A lone tryptophan sits among the glutamates, alanines and other helical residues of the site considered here, on a dehydrogenase from Marinobacterium. The binder is a nanobody of 116 residues.

The target sequence, which may be one domain of the protein: MTDFHTYHLNLLKLAYNNLIKQPPFDDPAITSVDAEFLEQFAALTEGFEQHEPWVYEEGPLLISRLVRAYPHLVHLVARDLFWLFGGDCLHHMPDEELALFSQLDEARAEAERKGEAFDYLAERTRLFN

The starting nanobody: QLQLVESGGGLVQAGGSMRLSCAASGTPIIYAWGWHRQAPGKQRELVAKIISGRITYDDSVKGRFTISRDNTKNTVYLQMNSLKVEDTAVYYCAAYILLDDINTYWGQGTQVTVSS

Modelled complex:
Amino acid sequence: MTDFHTYHLNLLKLAYNNLIKQPPFDDPAITSVDAEFLEQFAALTEGFEQHEPWVYEEGPLLISRLVRAYPHLVHLVARDLFWLFGGDCLHHMPDEELALFSQLDEARAEAERKGEAFDYLAERTRLFN
Amino acid sequence: QLQLVESGGGLVQAGGSMRLSCAASGTPIIYAWGWHRQAPGKQRELVAKIISGRITYDDSVKGRFTISRDNTKNTVYLQMNSLKVEDTAVYYCAAYILLDDINTYWGQGTQVTVSS
Repeated sequence: MTDFHTYHLNLLKLAYNNLIKQPPFDDPAITSVDAEFLEQFAALTEGFEQHEPWVYEEGPLLISRLVRAYPHLVHLVARDLFWLFGGDCLHHMPDEELALFSQLDEARAEAERKGEAFDYLAERTRLFN
Repeated sequence: QLQLVESGGGLVQAGGSMRLSCAASGTPIIYAWGWHRQAPGKQRELVAKIISGRITYDDSVKGRFTISRDNTKNTVYLQMNSLKVEDTAVYYCAAYILLDDINTYWGQGTQVTVSS
């Protein structure tokens, strides 16, 4: 069973670990601007792990920067993370995707109201088939 | 391949100060640095960690120890003030490259001994 927090934490770690293997991040001559992006992504991941509220302020900004500055790498960042941070991130998501994530959130909220454990990974996998 | 070289350990009197250094050679980008310590008969434990300017200290060292880094030298430091006998340990630097438990790089350790 993988809960909501662990599911998204794993996606953040995976995204970071894939990004550092791609241009411009894999270049020994990496610029300070590109290095700062990676450091901010890692800090966001650590903040999310620690349940820090600031991640919901900074997360949308970092995803926006990904889309604007690194469009060739957007596919390495799971759509779940766009949904997680919300705000302007949702602009990049088609309606059918938004509907599926909304349905997944509703299922989780219902389980929480009933005091039931919710296998987020299993339900996410079922809905996104 | 990443290699970490610690320096600056040794013997110091209680109440004294010591500065540890850890320099990394090689690539890739190090997103975070840590200092850990292992006292005789104890498990290795986190002392301090720095990531993107955010710092975490173990409660036992807050106000006495300061972690810092110099990105131009690819080096992390641990300034240890008001040392206590309880601070006696082998100190290890850690470099974090990937966000997983497998790819933490460790130095070989440096002994810090605090005598009363």

All structures and outcomes here are computed rather than measured, so read every effect on binding as a prediction. Residues are numbered sequentially along each chain, not by an antibody scheme. Each step changes the template, meaning the best design so far, which at first is the starting nanobody.

Is D100G, in the binder's CDR3, positive, negative or null for affinity? Negative, the prediction says. The change removes a negative charge and gives the loop more backbone freedom. Neither version settles into a reliable position on the target, so no contact explains the loss. The template keeps D100.

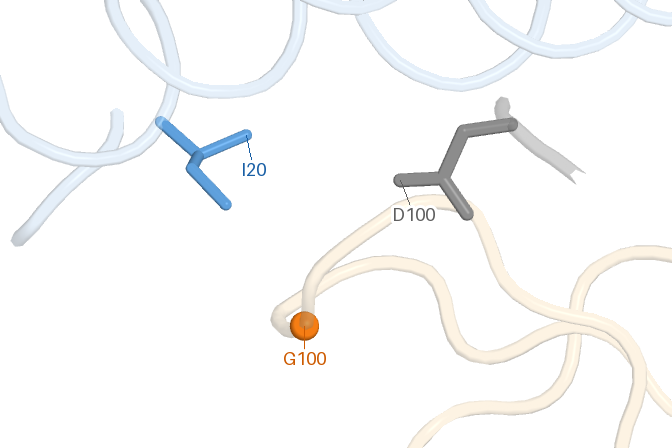
D100G near target I20, with the old binder laid onto the new pose; the old side chain is gray, the new one orange and target residues blue. Throughout, dashed lines are the polar contacts of just the one model drawn; some don't hold up in repeat predictions, and the text doesn't count them.

How do I29V, I51E and L99P together affect the bound state? It is predicted to be destabilised. These changes trim a hydrophobic side chain in CDR1, put a charge in CDR2 and restrict the CDR3 backbone with proline. The binding arrangement is uncertain before and after, and no single change can be blamed. None is kept.

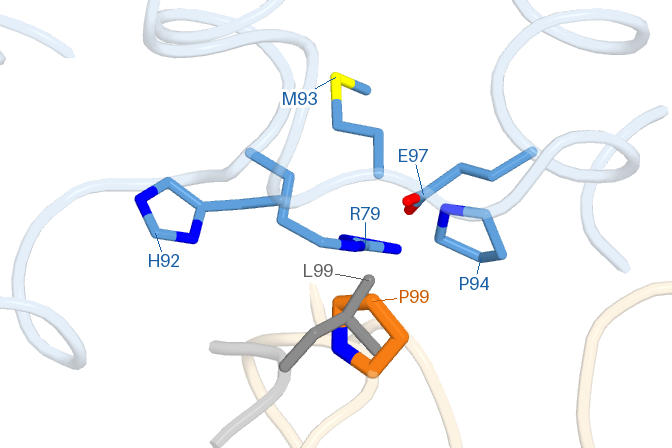
L99P with target R79, H92, M93, P94 and E97, the old binder laid onto the new pose.

Is S52T, in CDR2, an upgrade over the template? No, it is a predicted downgrade. Threonine retains serine's hydroxyl and adds a methyl group close to the backbone. Without a trustworthy placement for either design, what that methyl meets is unknown. S52 stays.

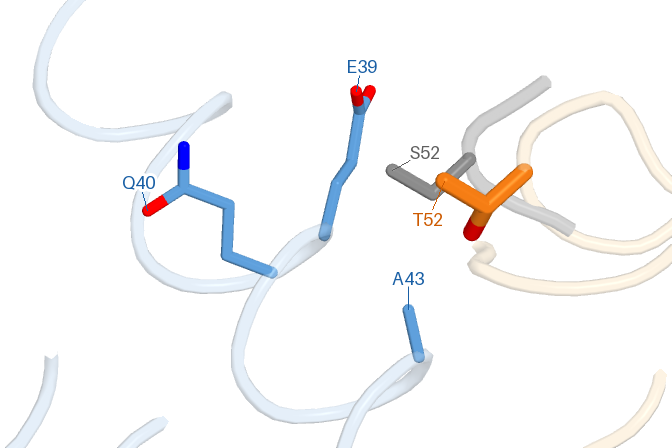
S52T with target E39, Q40 and A43.

How does I51V, in CDR2, rate for affinity? Null, going by the prediction. Valine is one carbon smaller than isoleucine and shares its branched, hydrophobic character, which may be why so little shifts. Neither design has dependable contacts to compare, and the template keeps I51.

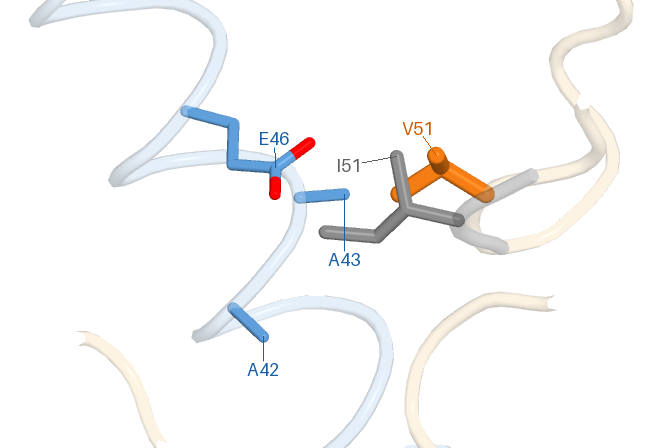
I51V with target A42, A43 and E46.

What is the impact of Y31F, I51P and I97V on the bound state? The modelled complex is destabilised. CDR1 loses a hydroxyl, CDR2 loses a backbone hydrogen-bond donor to proline, and a CDR3 side chain shrinks. Any of these could matter, but docking remains unresolved and their effects cannot be separated. The template is unchanged.

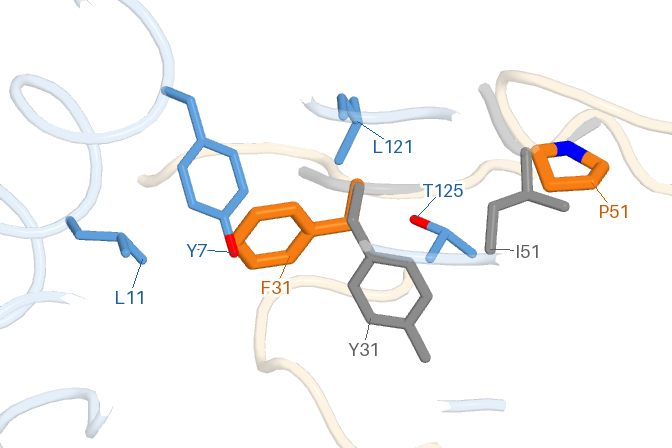
Y31F and I51P with target Y7, L11, L121 and T125, the old binder laid onto the new pose.

Do I51D, L98W and L99D improve on the template? No, the set is computed to be a downgrade. Aspartates replace hydrophobic residues in CDR2 and CDR3, and a bulky indole replaces the leucine at binder position 98. Extra negative charge might suit a glutamate-rich site poorly, though there is no credible interface here to check that against. All three are dropped.

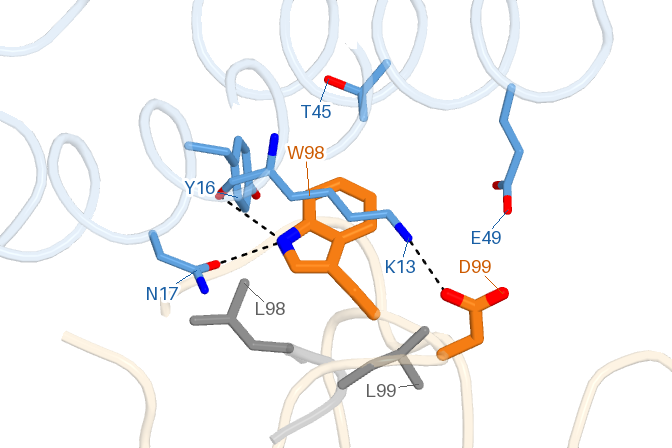
L98W and L99D with target K13, Y16, N17, T45 and E49, the old binder laid onto the new pose.

Is N103T, toward the end of CDR3, positive, negative or null for affinity? The expected effect is null. One small, neutral, polar side chain replaces another, and the nanobody's position is still in doubt with either. The template retains N103.

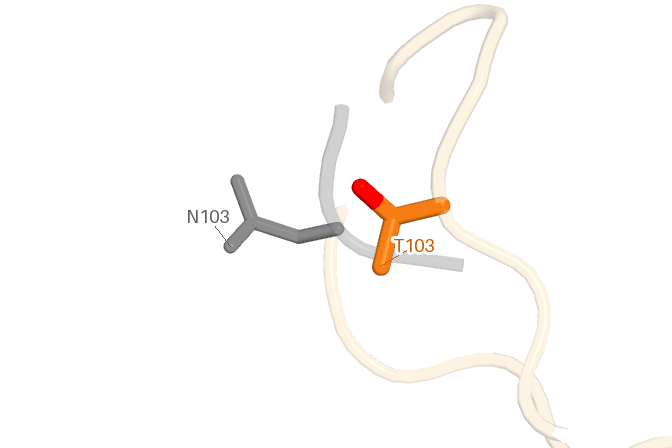
N103T, with no target residue close enough to be drawn.

How would you characterise the effect of Y31K on the bound state? It is predicted to be destabilising. An aromatic ring in CDR1 gives way to a flexible, positively charged chain. Lysine might seem a natural partner for an acidic surface, yet it brings no well-defined complex, and there are no firm contacts to account for the decline. Y31 stays.

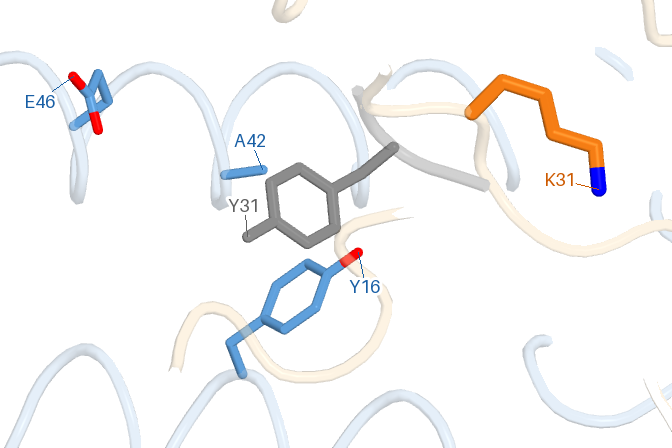
Y31K with target Y16, A42 and E46.

Is I29W, in CDR1, an upgrade for binding? No, it is modelled as a downgrade. Tryptophan offers more hydrophobic surface than isoleucine but needs much more room. Crowding is only a guess, since neither design docks convincingly. The template keeps I29.

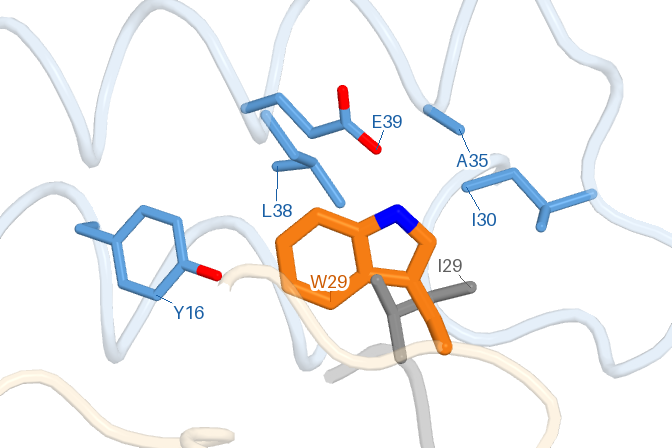
I29W with target Y16, I30, A35, L38 and E39.

How do I51V, I97V and L99Y together rate for affinity? Strongly positive, by prediction. Where the template has no settled placement, this variant has a defined interface. In CDR2, V51 rests against target A43, a hydrophobic match for that small methyl side chain. In CDR3, Y99 lies against target I20, while V97 makes no lasting contact with the target.

The tyrosine ring may give I20 a broader surface than leucine can, and V97 could act indirectly through the shape of the loop. I51V alone made no clear difference earlier, so it appears insufficient by itself, but the credit cannot be divided further. This variant becomes the template, with all three changes.

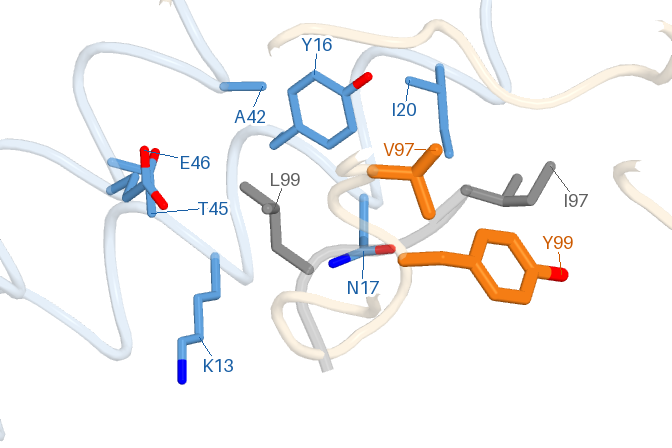
L99Y and I97V with target K13, Y16, N17, I20, A42, T45 and E46.

What do Y31K, L98Y and D101P do to the bound state? It is predicted to be greatly destabilised. In the template, binder Y31 lies across target E39, A42, A43 and E46 and forms a hydrogen bond to E46. Binder L98 nestles against target Y16, A42 and T45, and binder D101 forms a salt bridge with target K13.

With the changes, the nanobody no longer has a reliable placement at all. Lysine lacks the flat ring that covers the alanines, tyrosine may be too large for the leucine's space, and proline has no charge to pair with K13. Each is a plausible cause, and none is isolated here. The template stands.

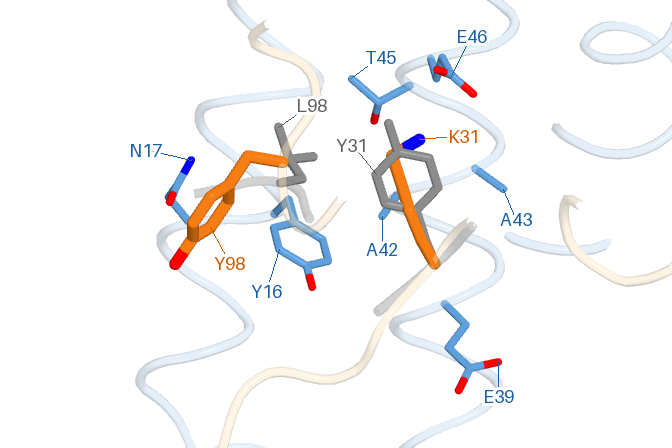
Y31K and L98Y with target Y16, N17, E39, A42, A43, T45 and E46, the variant laid onto the earlier design's pose.

Is D100G an upgrade over the present template? Yes, it is a predicted upgrade. Binder D100 only grazes target K13 and N17, whereas G100 makes a backbone hydrogen bond to N17. Glycine probably lets CDR3 bend so that its main chain reaches the asparagine, at the cost of a side chain that was doing little.

The same change was unfavorable in the starting nanobody, which suggests that this freedom helps only when the rest of the interface holds the loop in place. G100 joins the template.

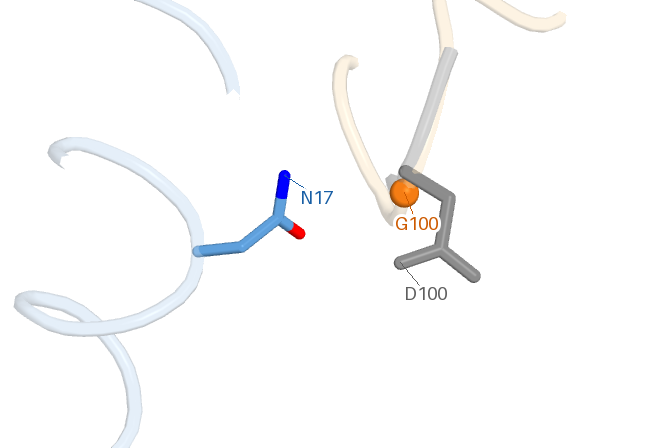
D100G with target N17.

Is I29V positive, negative or null for affinity? Null, as computed. In CDR1, I29 sits against target A35, L38 and E39. The shorter valine still meets L38 and E39 but no longer reaches A35, so that contact seems to contribute little. With no gain from the swap, the template keeps I29.

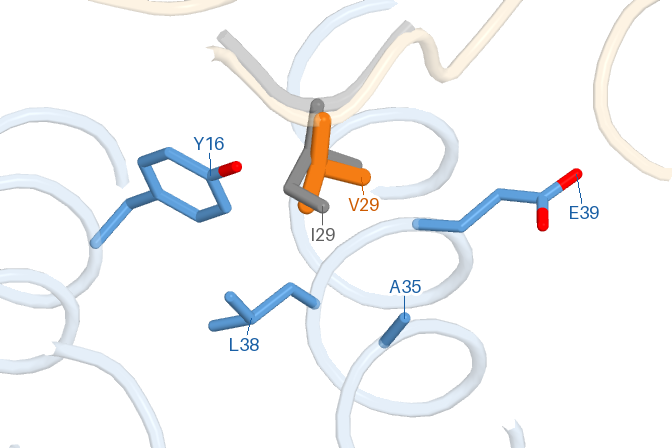
I29V with target Y16, A35, L38 and E39.

How does the bound state respond to K49R, S52R and Y99L? It is sharply destabilised in the prediction. In CDR2, K49 forms a salt bridge with target E46; R49 keeps that pairing, adds one with target E52, and presses against E46 and Q50. Binder S52 only brushes target Q40 and A43, while R52 pairs with target E36 and leans on Q40.

Against those gains, binder L99 fails to hold the contact that Y99 makes with target I20, and binder Y31 loses its hydrogen bond to E46. These losses may outweigh the new ion pairs, which often add little on a surface exposed to water. That fits an important role for Y99 without proving it, since three changes come together. None is carried forward.

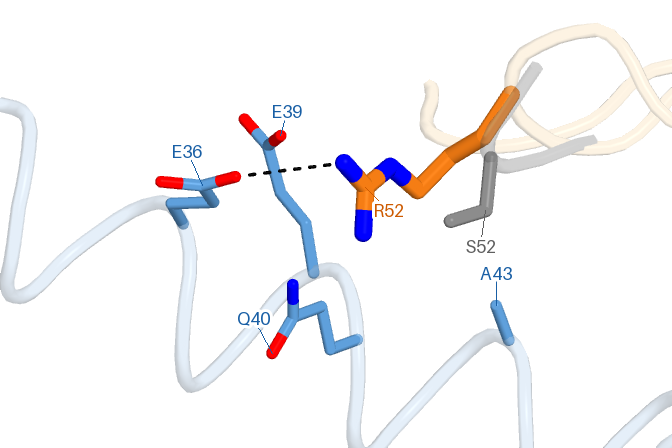
S52R with target E36, E39, Q40 and A43.

Is I102K, in CDR3, an upgrade over the template? No, it is predicted to be a large downgrade. I102 rests against target E46, but lysine finds no stable partner despite its complementary charge. Other interactions vanish too: the salt bridges from binder K49 to target E46 and from binder D101 to target K13, and the backbone hydrogen bond from G100 to target N17. The spread of the damage suggests that isoleucine helps seat CDR3 and its neighbours. I102 stays.

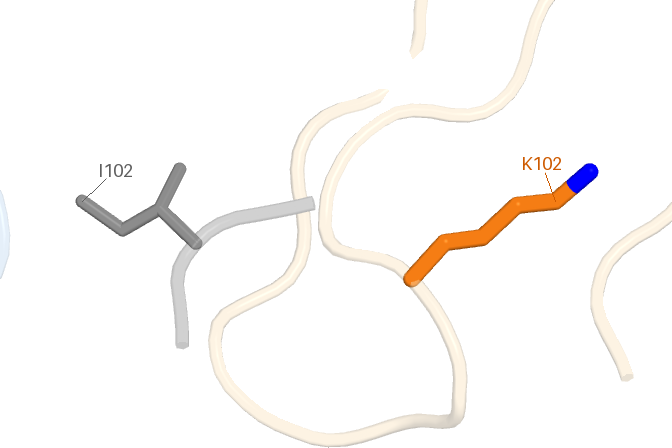
I102K, with the old binder laid onto the new pose and no target residue close enough to be drawn.

The best design overall carries I51V, I97V, L99Y and D100G. It is predicted to bind far better than the starting nanobody, and its interface is modelled with confidence.

Its sequence: QLQLVESGGGLVQAGGSMRLSCAASGTPIIYAWGWHRQAPGKQRELVAKIVSGRITYDDSVKGRFTISRDNTKNTVYLQMNSLKVEDTAVYYCAAYVLYGDINTYWGQGTQVTVSS

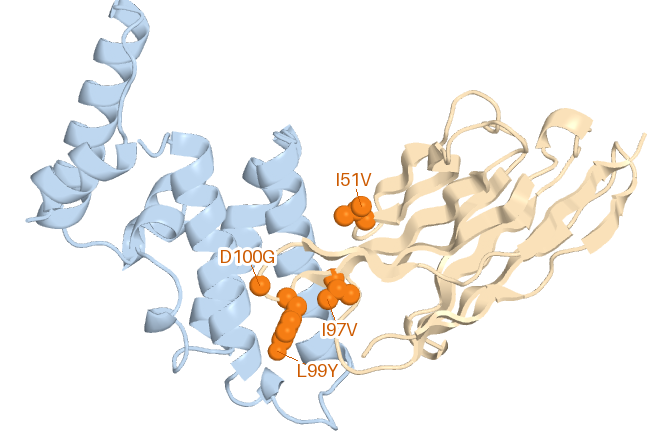
The whole final complex, with the target pale blue, the binder pale orange and the side chains that differ from the start as orange spheres.

For this target, the predictions favor a binder that covers the helical surface with aromatic and aliphatic side chains and surrounds target E46. That glutamate takes a hydrogen bond from binder Y31, a salt bridge from K49 and packing from I102. Binder L98 fits against target Y16, A42 and T45, tyrosine at binder position 99 covers target I20, and V51 meets target A43. Either isoleucine or valine serves at binder position 29.

Around this packing, the predictions favor glycine at binder position 100, whose backbone reaches target N17, and an acidic residue at 101 facing target K13. The modelled complex also has binder R54 lying against the target's tryptophan, W54, and pairing with target E58, while framework R69 pairs with target E39, though no step tests either arginine.

The predictions argue against lysine at binder positions 31 and 102, and against combinations that give up the packing of L98 or Y99. Although the site is acidic, they favor keeping the ring and hydrophobic contacts over adding positive charge.